# Nanobody variants against Ignicoccus hospitalis transcription factor E

Target, transcription factor E: MAKKDPLEELLEFVRSVAGEDGVRVFKELMRYEDISEEQLTETLGMKPNDVRRALYKLERYGLVRNYKIRNENDGTYIYYWYVDRETLNRNLLKIKKSVLEKLKRRLESEEDQYFYCPACGLQFSYEEAMGYDFTCPRCGEPLELAESNPRKKLLEKIVKRLEEEIKHEESVL

Starting nanobody, numbered sequentially: QWQLVESGGGLVQAGGSLRLSCTASGFTIYPPEMGWYRQTAGNEREWVAFIDLDGDPHYADSVKGRFTISRDNAKNTVYLQMNSLKPEDTAVYYCAAFVEGLTGLHEYWGQGTPVTVSS

The two are predicted to dock like this:
Amino acid sequence: MAKKDPLEELLEFVRSVAGEDGVRVFKELMRYEDISEEQLTETLGMKPNDVRRALYKLERYGLVRNYKIRNENDGTYIYYWYVDRETLNRNLLKIKKSVLEKLKRRLESEEDQYFYCPACGLQFSYEEAMGYDFTCPRCGEPLELAESNPRKKLLEKIVKRLEEEIKHEESVL
Amino acid sequence: QWQLVESGGGLVQAGGSLRLSCTASGFTIYPPEMGWYRQTAGNEREWVAFIDLDGDPHYADSVKGRFTISRDNAKNTVYLQMNSLKPEDTAVYYCAAFVEGLTGLHEYWGQGTPVTVSS
Repeated sequence: MAKKDPLEELLEFVRSVAGEDGVRVFKELMRYEDISEEQLTETLGMKPNDVRRALYKLERYGLVRNYKIRNENDGTYIYYWYVDRETLNRNLLKIKKSVLEKLKRRLESEEDQYFYCPACGLQFSYEEAMGYDFTCPRCGEPLELAESNPRKKLLEKIVKRLEEEIKHEESVL
Repeated sequence: QWQLVESGGGLVQAGGSLRLSCTASGFTIYPPEMGWYRQTAGNEREWVAFIDLDGDPHYADSVKGRFTISRDNAKNTVYLQMNSLKPEDTAVYYCAAFVEGLTGLHEYWGQGTPVTVSS
């Protein structure tokens, strides 16, 4: 069974919440134990405001953290940014569990079966079929009850795979 | 970015056969569940078949015994062999891939490939 590449999955999430700038900033941060905002900006060759905006977006999702150190000579603060791998992994696992719960609720709401026209293949929910008196509106043939709901079967497979993935990731934390 | 490219559609006489192909590109790490849907004029898209990651096929009742779905994971390609075609199979056939991620379940669709079955 094929497995997801954890780094690629993480980077797709970073892209969805912080854009391409966020991906660039996050990738560069992963190369250091920590790094000042100024040095990060220099290394990336990005505009300072773009780096700062990306850092704040990443922080909102718990993807990066910071601390500050007061400059001894002028009382200003220097911000240092970093990725805390343990905290990150725990946050990602929480996100996966939330996705799992949404998918389970969707799965519970799916009907076990639906109706179809054996002649033309059109497919109907129970409510739709009842509205047509169980007669195909296209060709007039009686509708038949399907043995299975393909959307439910698809969701069952996805839920099972995500459950196994979460269990594995919990075991290696 | 995920892209799905269908091919193999066309015009065929009733009783004939066609083989559709769908190749997923931009798919670097994880083969999704993939399937085929079709849309006839004036109707919503309807499910035809899907194949899961374990290679288990699933079919709509109206196509069982006539259509066969298969998958080549090395090529990220899914095939739909359509035999004993009927005029009622005339539709635009769409490839779909379903990928769960940290933001939820994502659906990717091809542009569609027309199939016309003449009587």

All structures and binding outcomes were computed, and none was measured.

## Trial 1

Tyr30→Gln + Asp54→Met + Leu102→Lys changed all three binding loops (CDRs). Tyr30 had hydrogen-bonded to target Arg161, Asp54 had grazed target Met1, and Leu102 had rested against target Glu9, Phe13, Ile95 and Lys96. There was reason to expect weaker binding, so the start remained the incumbent. The binder docked differently, with Lys102 against target Pro118, possibly because lysine suited the partly hydrophobic original site poorly.

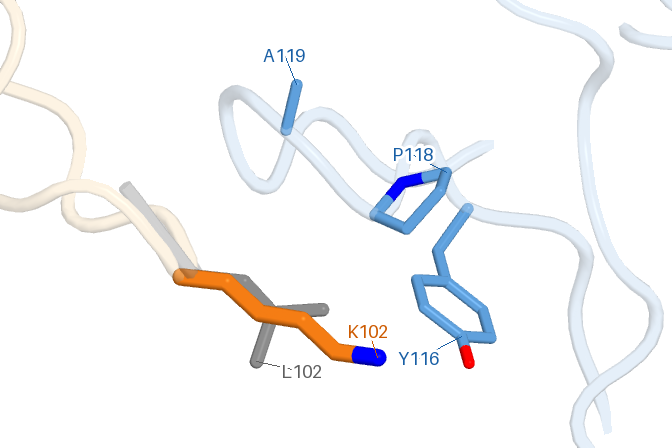
Leu102→Lys near target Tyr116, Pro118 and Ala119, with the old binder overlaid on the new pose (old side chain gray, new orange, target blue). Only one of the repeated predictions is pictured each time, with dashes for its possible hydrogen bonds; a bond that most other predictions lack is treated as absent in the text.

## Trial 2

Leu53→Ile + Glu100→Leu + Gly101→Ser altered CDR2 and CDR3. Glu100 had formed salt bridges with target Lys4 and Arg161 but lay near target Glu165. For this binder, the substitutions helped predicted binding and were carried forward. Leu100 contacted target Ile158 and Leu162, while the other two positions changed little. Hydrophobic packing and reduced repulsion plausibly outweighed the lost bridges.

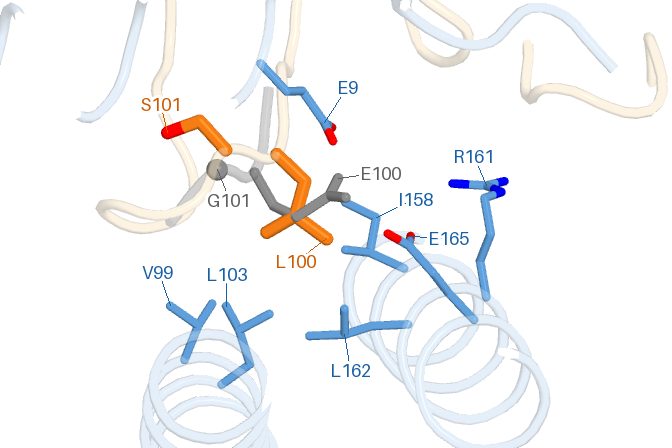
Glu100→Leu + Gly101→Ser near target Val99, Ile158, Leu162 and Glu165.

## Trial 3

Tyr30→Ser + Glu33→Pro + His58→Asp replaced a CDR1 glutamate paired with target Arg161. Prediction: these substitutions left binding about as it was. The pose shifted, and Asp58 paired with target Lys153, perhaps offsetting the lost salt bridge.

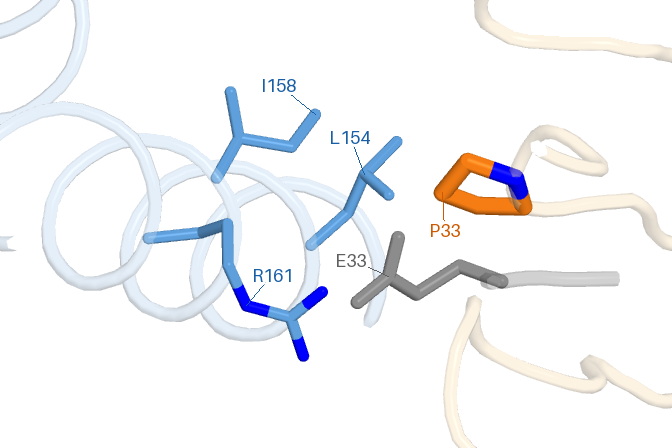
Glu33→Pro near target Leu154, Ile158 and Arg161.

## Trial 4

His58→Asp + Phe98→Tyr changed a CDR2 residue skimming target Lys153 and a CDR3 ring against target Leu154. This rendered the modelled binder neither more nor less potent at binding. Asp58 bridged to target Lys153, but two salt bridges vanished elsewhere, possibly cancelling the gain.

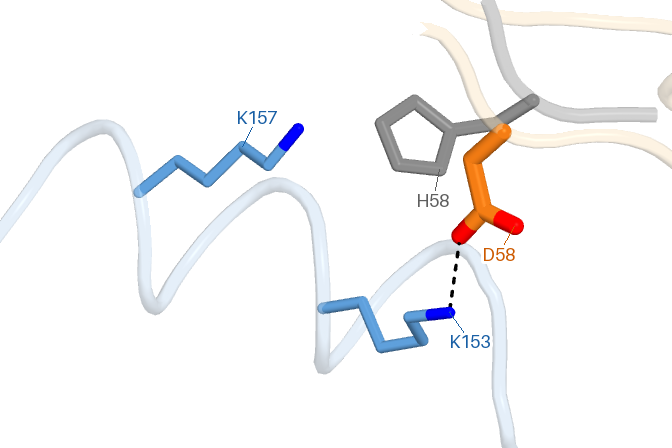
His58→Asp near target Lys153 and Lys157.

## Trial 5

Phe50→Trp + Ile53→Asp + Thr103→Leu replaced residues touching target Pro150 and Leu154, Arg161, and Phe13, respectively. Here is what they did: computed affinity stayed about level. Asp53 paired with target Arg161 and Leu103 reached target Ser16, but Trp50 left target Pro150, suggesting an even trade.

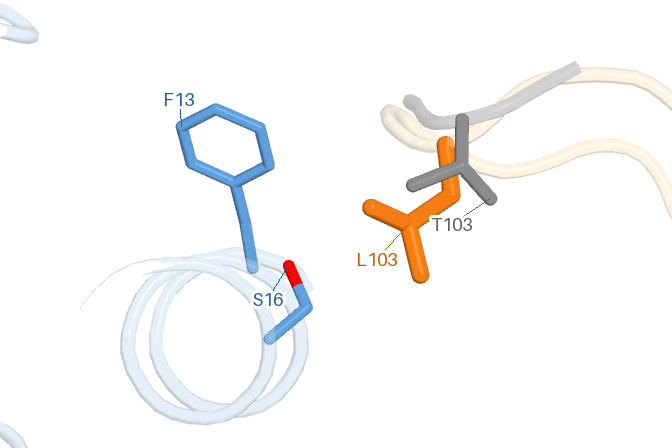
Thr103→Leu near target Phe13 and Ser16.

## Trial 6

Tyr30→Val + Leu100→Ile replaced a tyrosine now lacking stable contacts and the leucine against target Ile158 and Leu162. Status: predicted affinity retained from the incumbent. Ile100 kept both contacts and added target Leu103, so either aliphatic shape appeared to fit.

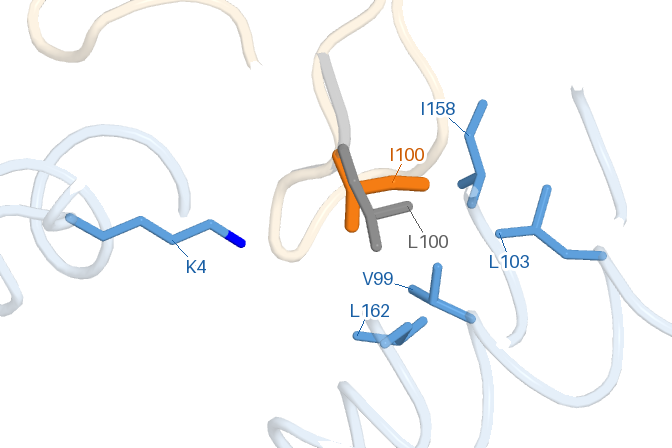
Leu100→Ile near target Leu103, Ile158 and Leu162.

## Trial 7

Glu33→Asp + Phe98→Tyr + His106→Arg changed two residues against target Leu154 and one without a stable partner. There was reason to expect neither stronger nor weaker binding. Asp33 kept the bridge to target Arg161, Tyr98 stayed on target Leu154, and Arg106 remained free, consistent with little change in interface chemistry.

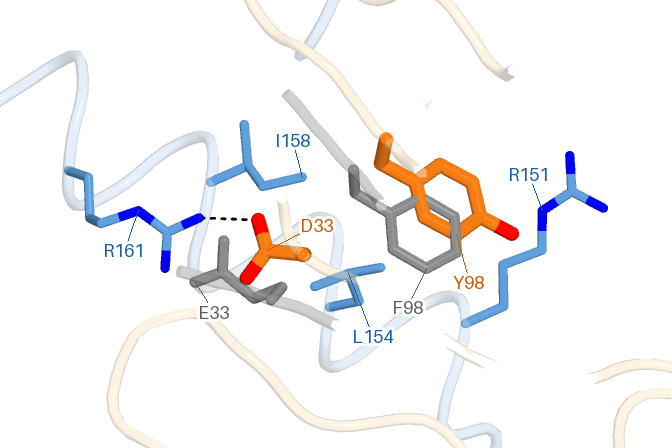
Glu33→Asp + Phe98→Tyr near target Arg151, Leu154 and Arg161.

## Trial 8

Phe50→Trp + Thr103→Phe enlarged the CDR2 residue against target Pro150 and Leu154 and the CDR3 residue against target Phe13. For this binder, the pair greatly hindered predicted binding. Phe103 touched target Phe13, Ser16 and Val17, while binder Ile53 and Phe98 lost contacts. Trp50 had been tolerated in trial 5, so excess bulk at 103 seemed the likelier cause, although it was never isolated.

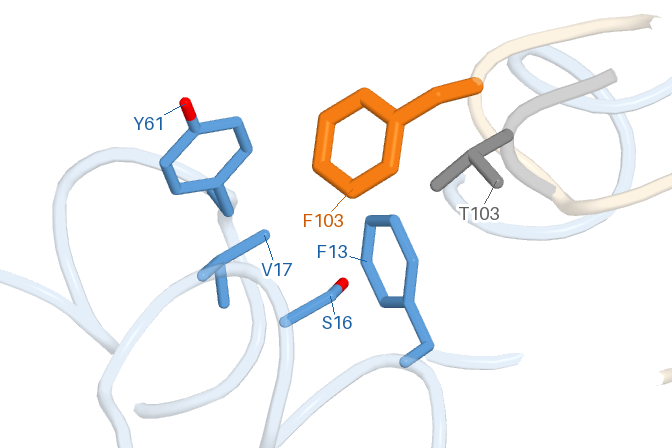
Thr103→Phe near target Phe13, Ser16 and Val17.

## Trial 9

His58→Thr + Phe98→Tyr + Thr103→Ala changed residues beside target Lys153, Leu154 and Phe13, respectively. Prediction: the set left binding essentially unchanged. Tyr98 hydrogen-bonded to target Arg151, perhaps compensating for the small Ala103 scarcely reaching target Phe13.

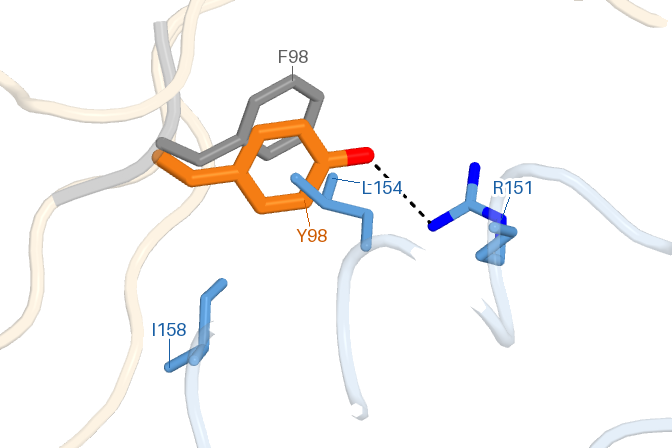
Phe98→Tyr near target Arg151, Leu154 and Ile158.

## Trial 10

Ile53→Gln + Leu100→Tyr replaced aliphatic residues, one against target Arg161 and the other against target Ile158 and Leu162. This rendered the modelled binder less potent at binding. Gln53 hydrogen-bonded to target Arg161, and Tyr100 exchanged target Ile158 for Val99. Its polar hydroxyl may have suited that hydrophobic patch poorly, though Gln53 could also have contributed.

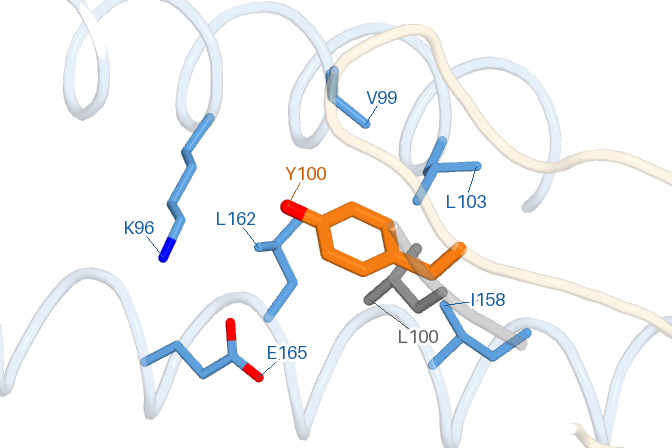
Leu100→Tyr near target Val99, Ile158 and Leu162.

## Trial 11

Gly104→Tyr + Leu105→Met altered CDR3, where glycine had grazed target Val99 and leucine had contacted target Leu103 and Ile158. Here is what the pair did: it probably lowered predicted affinity. Tyr104 met target Lys102 and Leu103, and Met105 met target Leu155 and Ile158. Binder Leu102 lost target Ile95, suggesting that added bulk disturbed the loop.

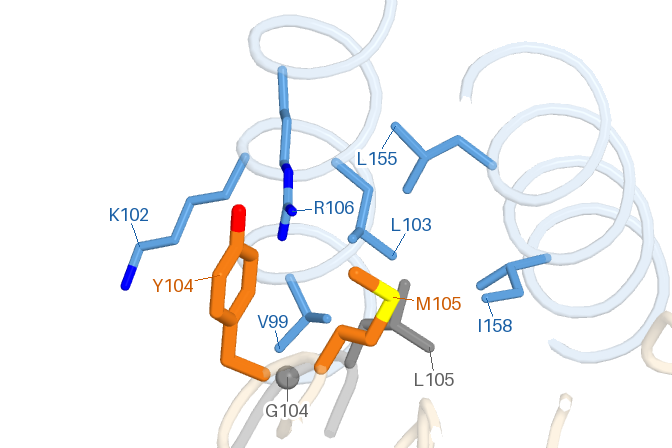
Gly104→Tyr + Leu105→Met near target Lys102, Leu103, Leu155 and Ile158.

## Trial 12

Phe50→Tyr + Ile53→Asp + Ser101→Val changed residues beside target Leu154, Arg161 and Val99, respectively. Status: computed affinity retained from the incumbent. Asp53 formed salt bridges with target Lys157 and Arg161, and the contacts did not explain the absence of a gain.

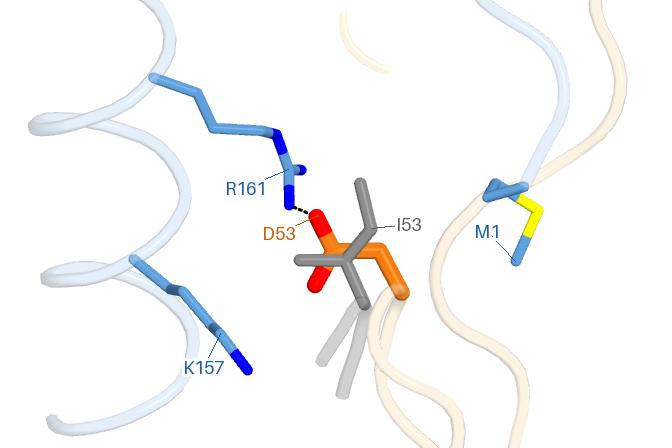
Ile53→Asp near target Met1, Lys157 and Arg161.

## Trial 13

Ile29→Trp + Phe50→Tyr + Leu100→Phe enlarged residues whose contacts included target Lys4, Leu154 and Leu162, respectively. There was reason to expect roughly unchanged binding. Trp29 spread across target Glu8, Glu9 and Glu12, and Phe100 kept hydrophobic partners. However, the pose shifted and framework contacts were lost, possibly cancelling any benefit.

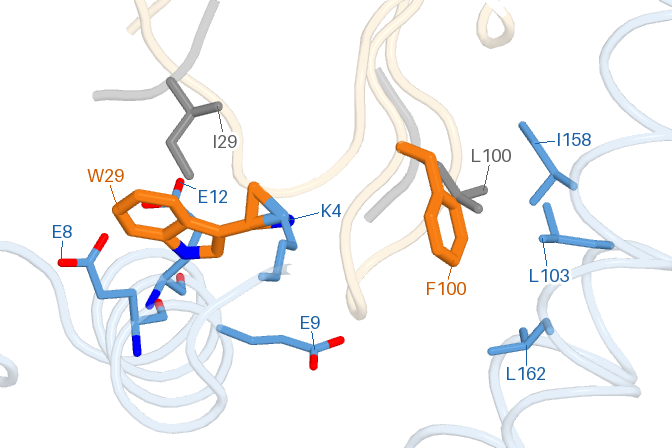
Ile29→Trp + Leu100→Phe near target Lys4, Glu8 and Ile158, with the old binder overlaid on the new pose.

## Trial 14

Tyr30→Ser + Pro32→His + His58→Asp replaced two CDR1 residues lacking stable contacts and the histidine skimming target Lys153. For this binder, the set helped predicted binding, displacing the incumbent from trial 2. Asp58 bridged to target Lys153 and touched target Pro150. That bridge had brought no net gain in trials 3 and 4, so the CDR1 substitutions may have contributed indirectly.

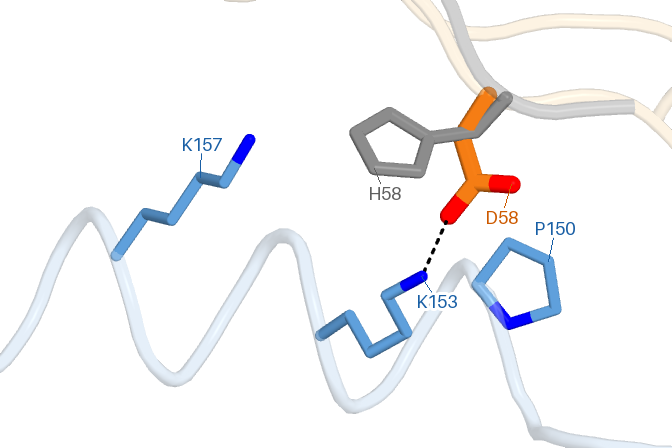
His58→Asp near target Pro150, Lys153 and Lys157.

## Trial 15

Glu33→Asp + Phe98→Tyr again changed two residues against target Leu154, the first also paired with target Arg161. Prediction: the pair strengthened binding, giving a new incumbent. Those contacts persisted, while binder Trp47 gained target Arg151 and binder Asp61 gained target Tyr114, suggesting better framework seating. The pair had been neutral alongside Arg106 in trial 7, so its benefit appeared to depend on context.

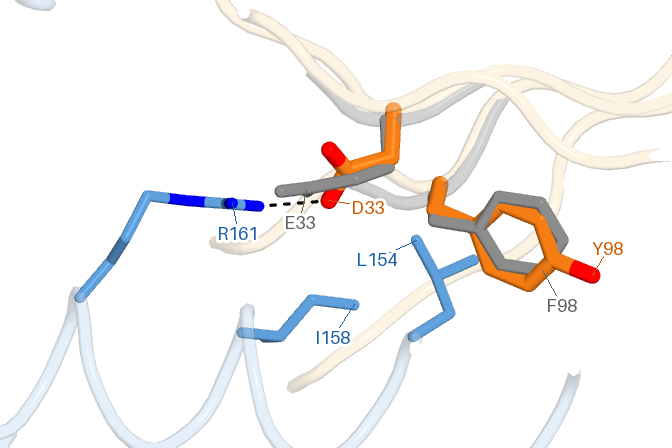
Glu33→Asp + Phe98→Tyr near target Leu154, Ile158 and Arg161.

## Trial 16

Phe50→Ala + Ile53→His + Ser101→Gln removed a ring lying against target Pro150, Arg151 and Leu154. This rendered the modelled binder neither more nor less potent at binding. His53 kept isoleucine's contacts with target Met1 and Arg161, while Ala50 had no stable partner. The contacts did not explain this tolerance.

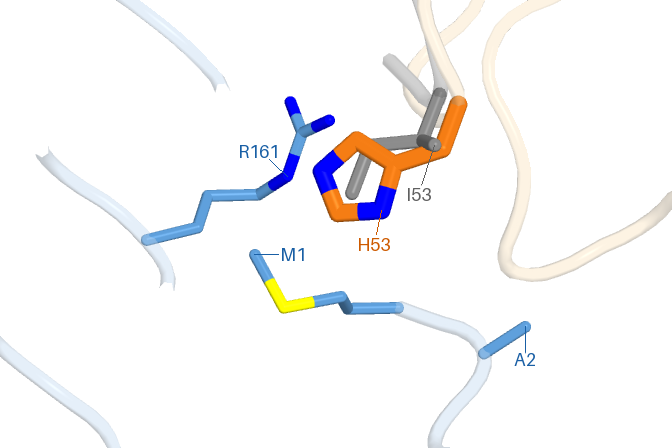
Ile53→His near target Met1, Ala2 and Arg161.

## Trial 17

Asp33→Leu + Asp52→Gln + Ile53→Gln removed the acids paired with target Arg161 and Lys157. Here is what the set did: it lowered predicted affinity. All three new residues still touched the target, but neutral side chains could not form those salt bridges, a likely reason for the decline.

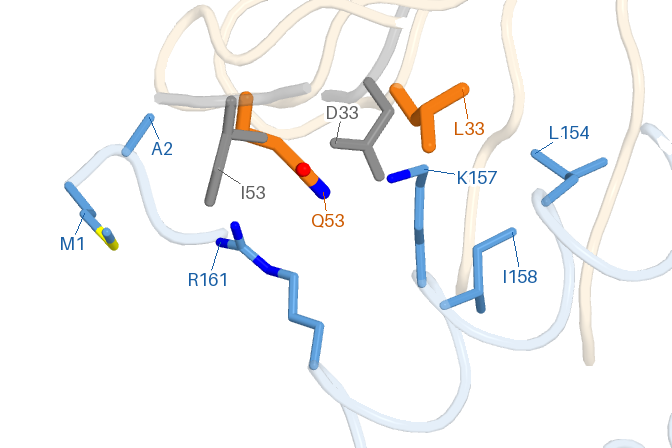
Asp33→Leu + Ile53→Gln near target Leu154, Lys157 and Arg161.

## Final design and target preferences

The trial 15 design ranked best, with far stronger predicted binding than the start. It carried the substitutions from trials 2, 14 and 15.

Final sequence: QWQLVESGGGLVQAGGSLRLSCTASGFTISPHDMGWYRQTAGNEREWVAFIDIDGDPDYADSVKGRFTISRDNAKNTVYLQMNSLKPEDTAVYYCAAYVLSLTGLHEYWGQGTPVTVSS

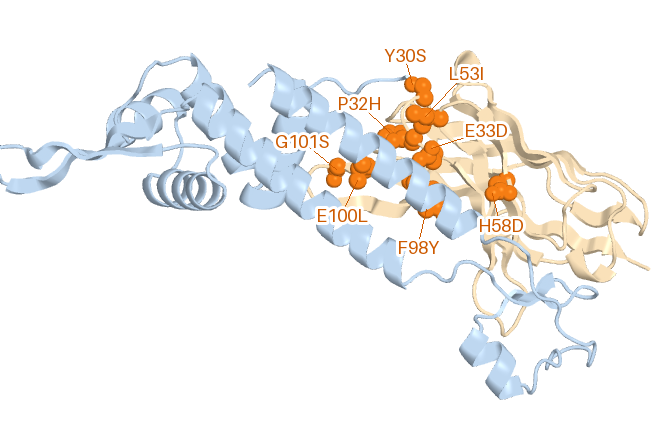
The final complex, with the target pale blue, the binder pale orange and side chains differing from the start as orange spheres.

The predictions favored acidic binder residues at 33, 52 and 58, facing target Arg161, Lys157 and Lys153, and leucines at 100, 102 and 105 against hydrophobic parts of the target helices. Binder Tyr98 covered target Leu154, binder Glu107 paired with target Arg106, and framework Trp47 and Asp61 engaged the region around target Tyr114. Binder positions 50 and 101 tolerated varied side chains.

The predictions disfavored combinations containing binder Lys102, Tyr100, Gln53 or especially Phe103, the one that neutralized both 33 and 52, and probably Tyr104 with Met105. Because substitutions always came in groups, these individual preferences remained inferences.